# An antibody Fv against a CbiX/SirB domain protein

The target is a CbiX/SirB N-terminal domain-containing protein from Halomonadaceae.

Target sequence: MSYNLILLAHGSSDPAWRAPFERFHEALAARMQTPLKLAYMELSEPSLESSVAELAAAGIRRAEILPLFFAAGRHLRKDVPAQVEALRANHPDIELMLLPPVGEHPAFIEALAAVVAEQAGEALPT

Starting Fv, numbered sequentially along each chain: VH: EVQLVQSGAEVKKPGESLRISCKGSGYTSTDQIIEWVRQMPGKGLEWMGDIFLDDSDTTYSPSFQGHVTISADKSISTAYLQWSSLKASDTAMYYCARIPESFRGAIAYWGQGTLVTVSS VL: DIVMTQTPLSLPVTPGEPASISCKSSQSLYKSIIRRYLLTWYLQKPGQSPQLLIYWASNRYSGVPDRFSGSGSGTDFTLKISRVEAEDVGVYYCQNVLTDTYTFGQGTKLEIK

Backbone model:
């Protein structure tokens, strides 16, 4: 199709690191109509680079990138935008949009509050 | 579209305080980092530090740590460079800039510079 | 901090002839996640703010004439001007943008002889 959403995880040299993210991807894909890819910044496959190359080769014209970060330090706040800019330079035929990290989204905060409330035995505020 | 406009030239005496400003316009998420650069008369460029406008996360060059303060007011897209007690050796041109490491490869922005002269 | 060393510091050239400026870093400027060398070149014309010429060691910034080119890898980088014009006069700086401290080279003053 003409659109895809890429879930971006950090990556690790440890293959076991991928399993939780693969489960997240599978669960989201089962609930969503939107085409979803899972990709990694580094050290793991599929890479963000290979995922964008696949989408471009398939004629996808727009992809959004959602970093699966709870919080990002100074390096990640510079590194991910730069990685996406380098990909834009390599793939001018697909529009890439970098979204804010998921941890900054209000709906993520609400989900976290629900987890905290359950653990504390506390009713959620309204 | 993105512009960096700096405050005007300053003439000060040693021991006085000073804050100069750098205001950005043309909003995008990639333009939230302001860099400060010193150029002493007849000398080269020296990186002083930078700041993320949204949360004021700041890094200083070791040469400037403790000698200046970099701060921001994100509500007006403005970064500041500040001295509590100026010295004659602070006489220089001061630039703010967006230096591309995470840049899209589009536009790099330098302010017009603020000349600070410190003399008795 | 990464030390950036430029040579020559002064570069007199005849108009129409090529010019070449070297920049060496004290450590590699490669950023694996970006797959680029994070080395930037600027020109500061007399009386002006610096202007971006080259980013990622070899990418020309928008509007920069194609007579400017950057190359290099690891710790060794070069800015070339294929045919120097009068408007190219000024001081050229390289800069490390890999680490948290973004250090400049000393500058190379290009003059028409």
């Amino acid at each position: 199709m003409s659109y895809n959403l890429i879930l971006l995880a950090h990556g690790s040299s440890d293959p076991a690191w991928r399993a939780p993210f693969e489960r997240f991807h599978e669960a989201l894909a089962a609930r969503m109509q939107t085409p979803l890819k899972l990709a990694y910044m580094e050290l793991s496959e599929p890479s963000l680079e290979s995922s964008v190359a696949e989408l471009a080769a398939a004629g996808i014209r727009r992809a959004e990138i959602l970093p699966l970060f709870f919080a990002a330090g100074r390096h990640l706040r510079k590194d991910v935008p730069a990685q996406v800019e380098a990909l834009r330079a390599n793939h001018p035929d697909i529009e890439l949009m970098l979204l804010p990290p998921v941890g900054e989204h209000p709906a993520f905060i609400e989900a976290l509050a629900a987890v905290v409330a359950e653990q504390a035995g506390e009713a959620l505020p309204t | 579209e993105v512009q960096l406009v700096q405050s005007g030239a300053e003439v000060k005496k040693p021991g006085e305080s000073l804050r100069i400003s750098c205001k950005g316009s043309g909003y995008t998420s990639t333009d939230q980092i302001i860099e400060w650069v010193r150029q002493m008369p007849g000398k080269g460029l020296e990186w002083m530090g930078d700041i993320f406008l949204d949360d004021s996360d700041t890094t200083y060059s070791p040469s400037f740590q403790g000698h200046v303060t970099i701060s921001a007011d994100k509500s007006i897209s403005t970064a500041y460079l500040q001295w509590s007690s100026l010295k004659a050796s602070d006489t220089a041109m001061y630039y703010c800039a967006r230096i591309p490491e995470s840049f899209r490869g589009a536009i790099a922005y330098w302010g017009q510079g603020t000349l600070v002269t410190v003399s008795s | 901090d990464i030390v950036m060393t430029q040579t020559p510091l002064s570069l007199p050239v005849t108009p129409g002839e090529p010019a070449s400026i070297s920049c060496k870093s004290s450590q590699s400027l490669y950023k694996s996640i970006i797959r680029r060398y994070l080395l930037t070149w600027y020109l500061q014309k007399p009386g002006q703010s610096p202007q971006l010429l080259i980013y990622w060691a070899s990418n020309r910034y928008s509007g920069v004439p194609d007579r400017f080119s950057g190359s290099g890898s690891g710790t060794d980088f070069t800015l070339k001007i294929s045919r120097v014009e009068a408007e190219d006069v000024g001081v050229y700086y390289c800069q490390n943008v890999l680490t948290d401290t973004y250090t400049f080279g000393q500058g190379t003053k290009l003059e028409i002889k």

Every structure and binding outcome here is computed, not measured.

## The light-chain CDR1 loop

In silico, light-chain p.Lys31Ser/p.Ile34Val/p.Arg35Lys/p.Thr101Ile improves affinity over the starting design. Ser31 gives up a salt bridge to target Asp79, Val34 still covers target Ala82, and position 101 makes no steady contact. Where Arg35 only lay against target Glu49, Lys35 adds a salt bridge to it and a hydrogen bond to the target's Met41 backbone. That plausibly drives the gain, though no mutation is isolated. This variant becomes the template.

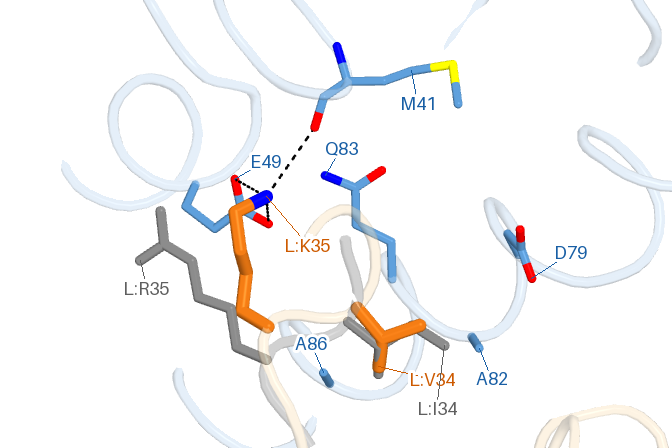
Light-chain p.Ile34Val/p.Arg35Lys near target Met41, Glu49 and Ala82, with old side chains gray, new ones orange and target residues blue. Throughout, dashed lines are the polar contacts of just the one model drawn; the text follows the consensus of the predictions, so the two can differ.

For light-chain p.Val34Ile/p.Lys35Gly/p.Leu39Pro/p.Ile101Thr, the predicted consequence is a loss of binding. Ile34 still meets target Ala82, and positions 39 and 101 stay off the target. Glycine, lacking a side chain, forfeits the links to target Met41 and Glu49, a likely cost, although proline might also disturb the fold. The template stays.

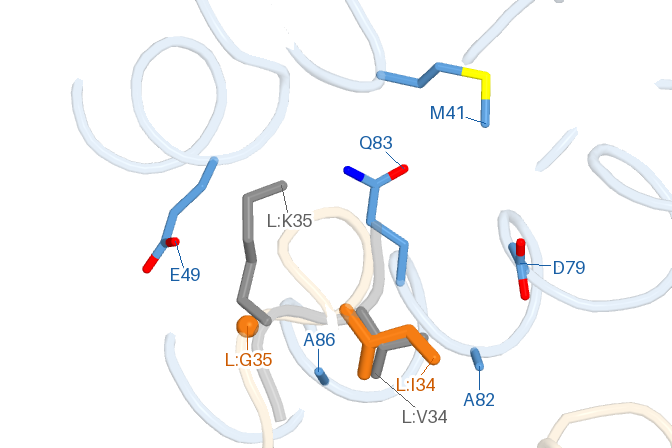
Light-chain p.Val34Ile/p.Lys35Gly near target Met41, Glu49 and Ala82.

## The heavy-chain loops along the target helix

With heavy-chain p.Ile33Ala/p.Ser102Asp/p.Arg104Leu, the modelled interaction suffers. Ala33 only grazes target Lys78, which isoleucine covered, and Leu104 loses arginine's contact with target Pro81. Asp102, like serine, hardly reaches target Glu85, but brings a like charge near it. A new salt bridge from heavy-chain Glu35 to target Lys78 apparently cannot compensate, and the variant is dropped.

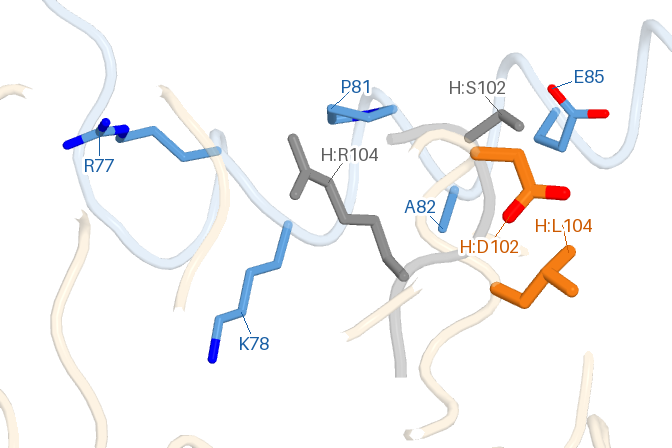
Heavy-chain p.Ser102Asp/p.Arg104Leu near target Pro81 and Glu85.

Heavy-chain p.Asp31Ile/p.Ile34Val/p.Ser102Asn leaves predicted binding about as it is. Ile31 abandons the template's salt bridge to target Arg77, and position 34 stays off the target. Asn102 reaches further than serine, settling against target Pro81 and Glu85, while heavy-chain Arg104 pairs with target Asp79. Gains and losses may cancel, and the template is retained.

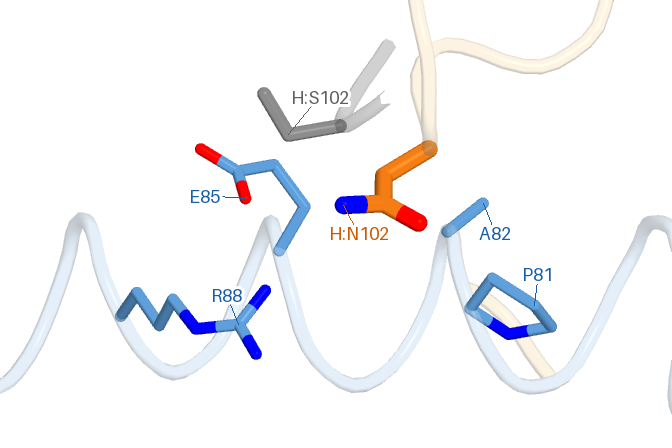
Heavy-chain p.Ser102Asn near target Pro81 and Glu85.

When heavy-chain p.Ile33Phe/p.Asp54Gln/p.Asp57Asn enters the template, binding is predicted to weaken. Swapping acids for neutral amides removes the salt bridges from position 54 to target Arg77 and from 57 to target Arg74. The bulkier Phe33 adds contact with target Arg77, but heavy-chain Phe52 loses target Arg74 and Lys78, and heavy-chain Asp50 loses Arg74 too. This basic patch seems to need its countercharges, and the template stays.

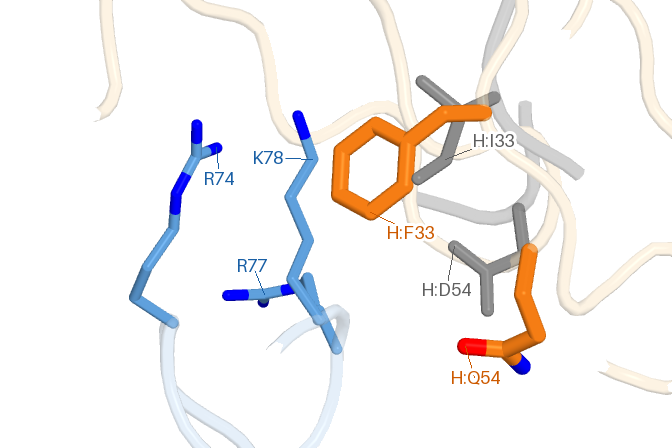
Heavy-chain p.Ile33Phe/p.Asp54Gln near target Arg74, Arg77 and Lys78.

## The acidic patch and the basic patch

Computed affinity declines relative to the template for heavy-chain p.Asp31Thr with light-chain p.Val34Ile/p.Lys35Arg. Ile34 still covers target Ala82, while Arg35 touches target Glu49 without lysine's salt bridge or its bond to the target's Met41 backbone. Thr31 loses the bridge to target Arg77, but that loss was tolerated earlier, so I suspect the light-chain reversions. The variant is set aside.

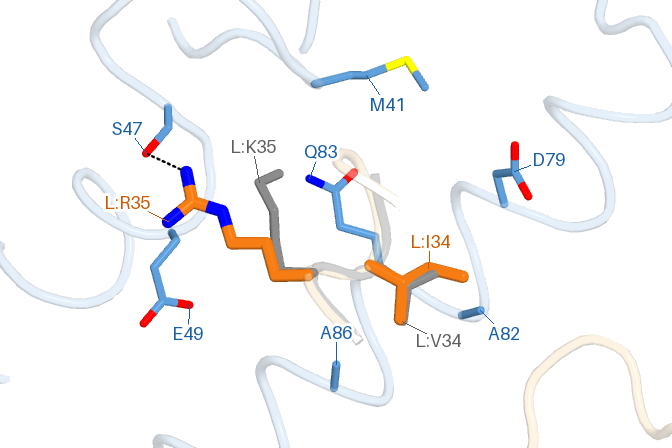
Light-chain p.Val34Ile/p.Lys35Arg near target Met41, Glu49 and Ala82.

Heavy-chain p.Ile33Leu/p.Phe52Val/p.Asp57Glu with light-chain p.Ser32Val brings a large predicted loss. Leu33 keeps target Lys78, but Val52 reaches only Arg77, where the ring spanned target Arg74, Arg77 and Lys78. The longer Glu57 switches from target Arg74 to Arg77. Val32 has no hydroxyl and loses serine's hydrogen bond to target Glu42, while light-chain Ile33 and Lys35 lose theirs to target Gln83 and Met41. Both patches are disturbed, and the template stays.

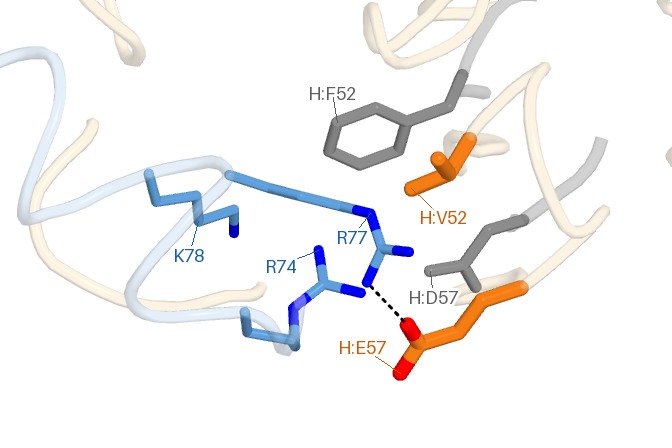
Heavy-chain p.Phe52Val/p.Asp57Glu near target Arg74, Arg77 and Lys78.

The predicted interaction suffers with heavy-chain p.Phe103Trp and light-chain p.Lys35Arg/p.Leu39Pro/p.Leu98Arg. Trp103 only brushes target Glu85, which phenylalanine lay against, and positions 39 and 98 make no steady contact. Arg35 forms the salt bridge to target Glu49 this time but again misses the Met41 backbone, suggesting that charge alone does not replace lysine's fit. The template is kept.

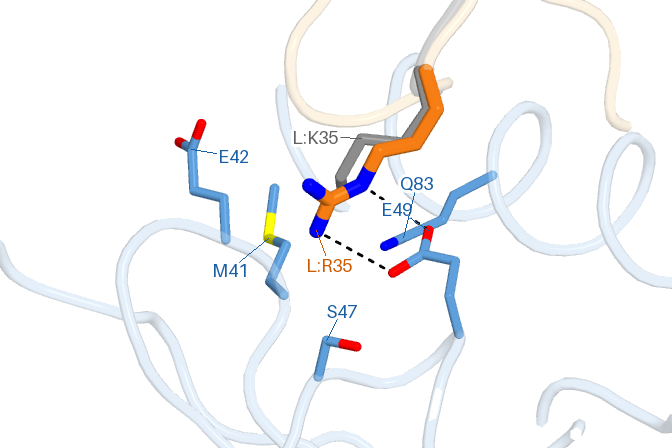
Light-chain p.Lys35Arg near target Met41 and Glu49.

## Nonpolar contacts and the heavy-chain CDR3 loop

Heavy-chain p.Ile33Val/p.Phe52Leu/p.Phe103Leu has little net effect on modelled binding. Val33 still meets target Lys78, Leu52 retains only target Arg74, and Leu103 skims target Glu85. Heavy-chain Ser102 and Arg104 pick up target Pro81 and Asp79, and light-chain Trp56 picks up Ala82, perhaps offsetting the thinner packing. The ring at 52 is evidently not indispensable, but the template stays.

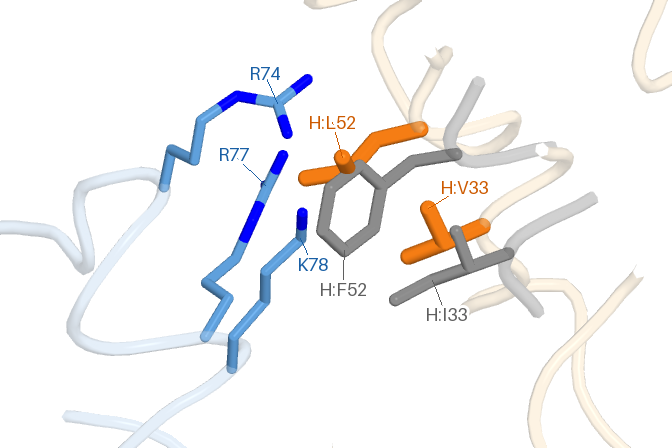
Heavy-chain p.Ile33Val/p.Phe52Leu near target Arg74, Arg77 and Lys78.

When heavy-chain p.Thr59Asp/p.Ser102Arg and light-chain p.Ile33Arg/p.Trp56Lys are introduced, predicted binding is greatly weakened. The complex cannot be placed reliably, so new contacts are unknown. In the template, Thr59 hydrogen-bonds to target Arg74, light-chain Ile33 nestles among target Met41, Glu42, Asp79 and Gln83, and Trp56 covers target Glu85 and Ala86. Long, charged side chains may be poor substitutes for those last two packing residues. The variant is dropped.

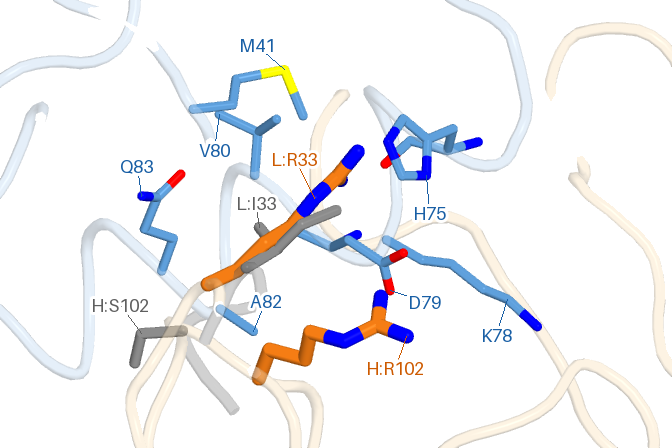
Light-chain p.Ile33Arg and heavy-chain p.Ser102Arg, overlaid on the template's pose, with target Met41, Asp79 and Gln83.

In silico, heavy-chain p.Asp31Ile/p.Ser102Asn/p.Phe103Leu improves affinity over the template. Ile31 again loses target Arg77, Asn102 gains target Pro81 and Glu85, and Leu103 keeps phenylalanine's contact with Glu85. Heavy-chain Arg104 bridges to target Asp79 and light-chain Trp56 gains Ala82, while light-chain Tyr102 loses its hydrogen bond to target Lys78.

Each mutation appeared earlier in a neutral variant, so the benefit may depend on combining them or on omitting their earlier companions. The contacts do not settle which. This becomes the template.

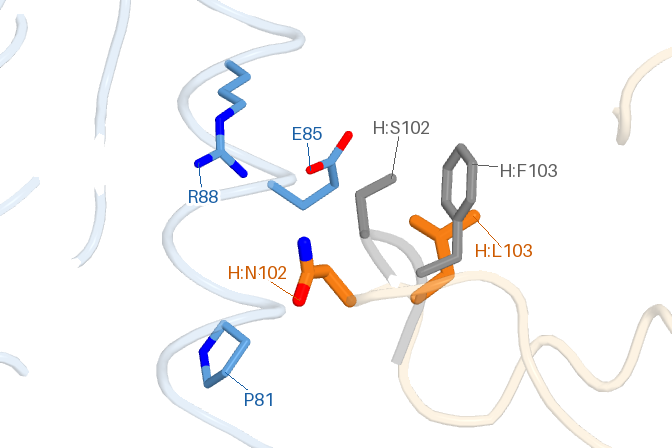
Heavy-chain p.Ser102Asn/p.Phe103Leu near target Pro81 and Glu85.

## The light-chain contacts along the helix

For heavy-chain p.Asp54Trp with light-chain p.Arg36Val/p.Trp56Asn, the computed result is a large loss. All three positions disengage: 54 from its salt bridge with target Arg77, 36 from its hydrogen bond with target Asn90, and 56 from target Ala82, Glu85 and Ala86. A small amide probably cannot cover the alanine surface as an indole does. Light-chain Lys35 also loses target Met41 and its packing against Glu49. The template stands.

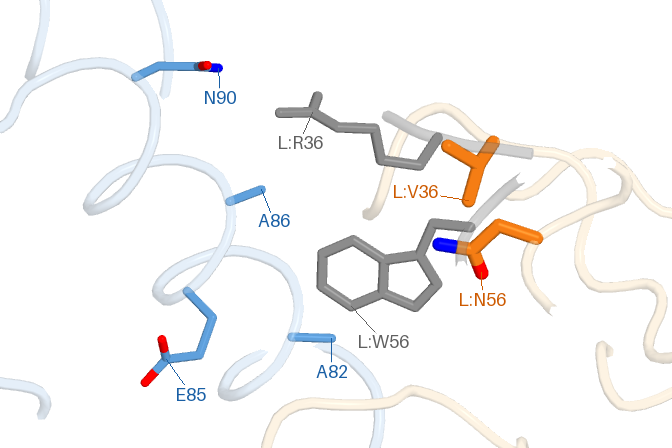
Light-chain p.Arg36Val/p.Trp56Asn near target Ala82, Glu85, Ala86 and Asn90.

The modelled interaction suffers badly with heavy-chain p.Asp55Glu and light-chain p.Ile33Pro/p.Val34Ala/p.Arg36Leu. Glu55 preserves the bridge to target Arg77, which points toward the light chain. Pro33 loses target Met41 and Gln83, including isoleucine's backbone hydrogen bond, which proline's nitrogen could not donate. Ala34 slips off target Ala82, and Leu36 rests there instead of bonding to target Asn90. The variant is discarded.

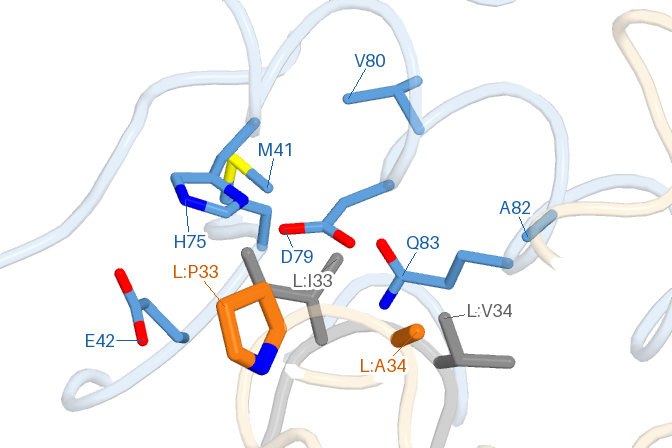
Light-chain p.Ile33Pro/p.Val34Ala near target Met41, Ala82 and Gln83.

Heavy-chain p.Pro100Asp/p.Asn102Ser/p.Arg104Met with light-chain p.Ile33Leu sharply weakens predicted binding. No dependable pose emerges, so I can only reason from the template. Met104 cannot form a salt bridge with target Asp79, Ser102 has less reach toward target Pro81 and Glu85, and Leu33 changes the branching of a well-packed side chain. Pro100 makes no steady contact but may shape its loop. The template stays.

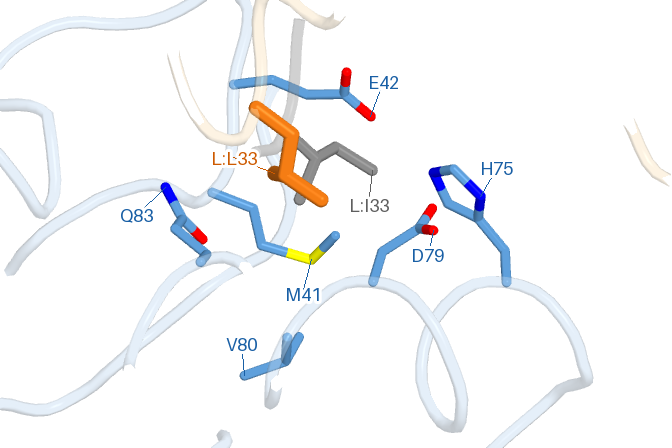
Light-chain p.Ile33Leu near target Met41, Glu42, Asp79 and Gln83.

## The whole interface

The best design combines light-chain p.Lys31Ser/p.Ile34Val/p.Arg35Lys/p.Thr101Ile with heavy-chain p.Asp31Ile/p.Ser102Asn/p.Phe103Leu. It is predicted to bind far better than the start, with a confidently modelled interface.

Final Fv: VH: EVQLVQSGAEVKKPGESLRISCKGSGYTSTIQIIEWVRQMPGKGLEWMGDIFLDDSDTTYSPSFQGHVTISADKSISTAYLQWSSLKASDTAMYYCARIPENLRGAIAYWGQGTLVTVSS VL: DIVMTQTPLSLPVTPGEPASISCKSSQSLYSSIVKRYLLTWYLQKPGQSPQLLIYWASNRYSGVPDRFSGSGSGTDFTLKISRVEAEDVGVYYCQNVLTDIYTFGQGTKLEIK

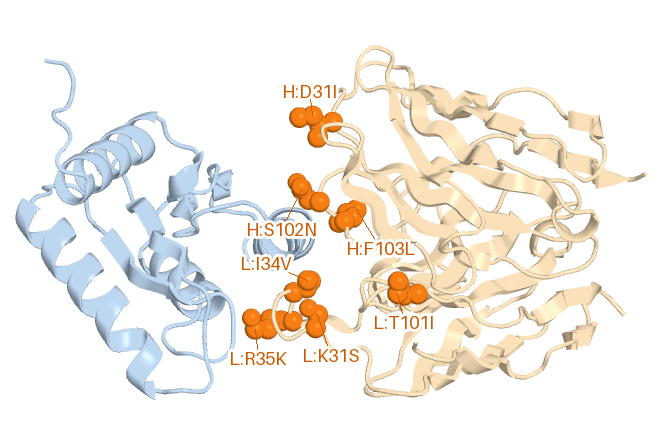
The final complex, with the target pale blue, the binder pale orange and side chains that differ from the start as orange spheres.

At target Arg74, Arg77 and Lys78, the predictions favor an acidic surface: heavy-chain Asp50, Asp54, Asp55 and Asp57, supported by a hydrogen bond from Thr59 and nonpolar packing from Ile33 and Phe52. Further along the helix, they favor heavy-chain Arg104 against target Asp79, with neutral Asn102 and Leu103 at target Pro81 and Glu85.

On the light chain, they favor the Ser32 hydroxyl at target Glu42, branched Ile33 between target Met41 and Gln83, and Lys35 linking target Glu49 to the Met41 backbone. Nonpolar Val34 and aromatic Trp56 cover the surface at target Ala82 and Ala86, while Arg36 reaches target Asn90.

They argue against neutralizing heavy-chain Asp54 and Asp57, removing the charge of heavy-chain Arg104, or replacing light-chain Ile33, Lys35, Arg36 or Trp56. Because mutations always came in groups, each of these preferences remains an inference.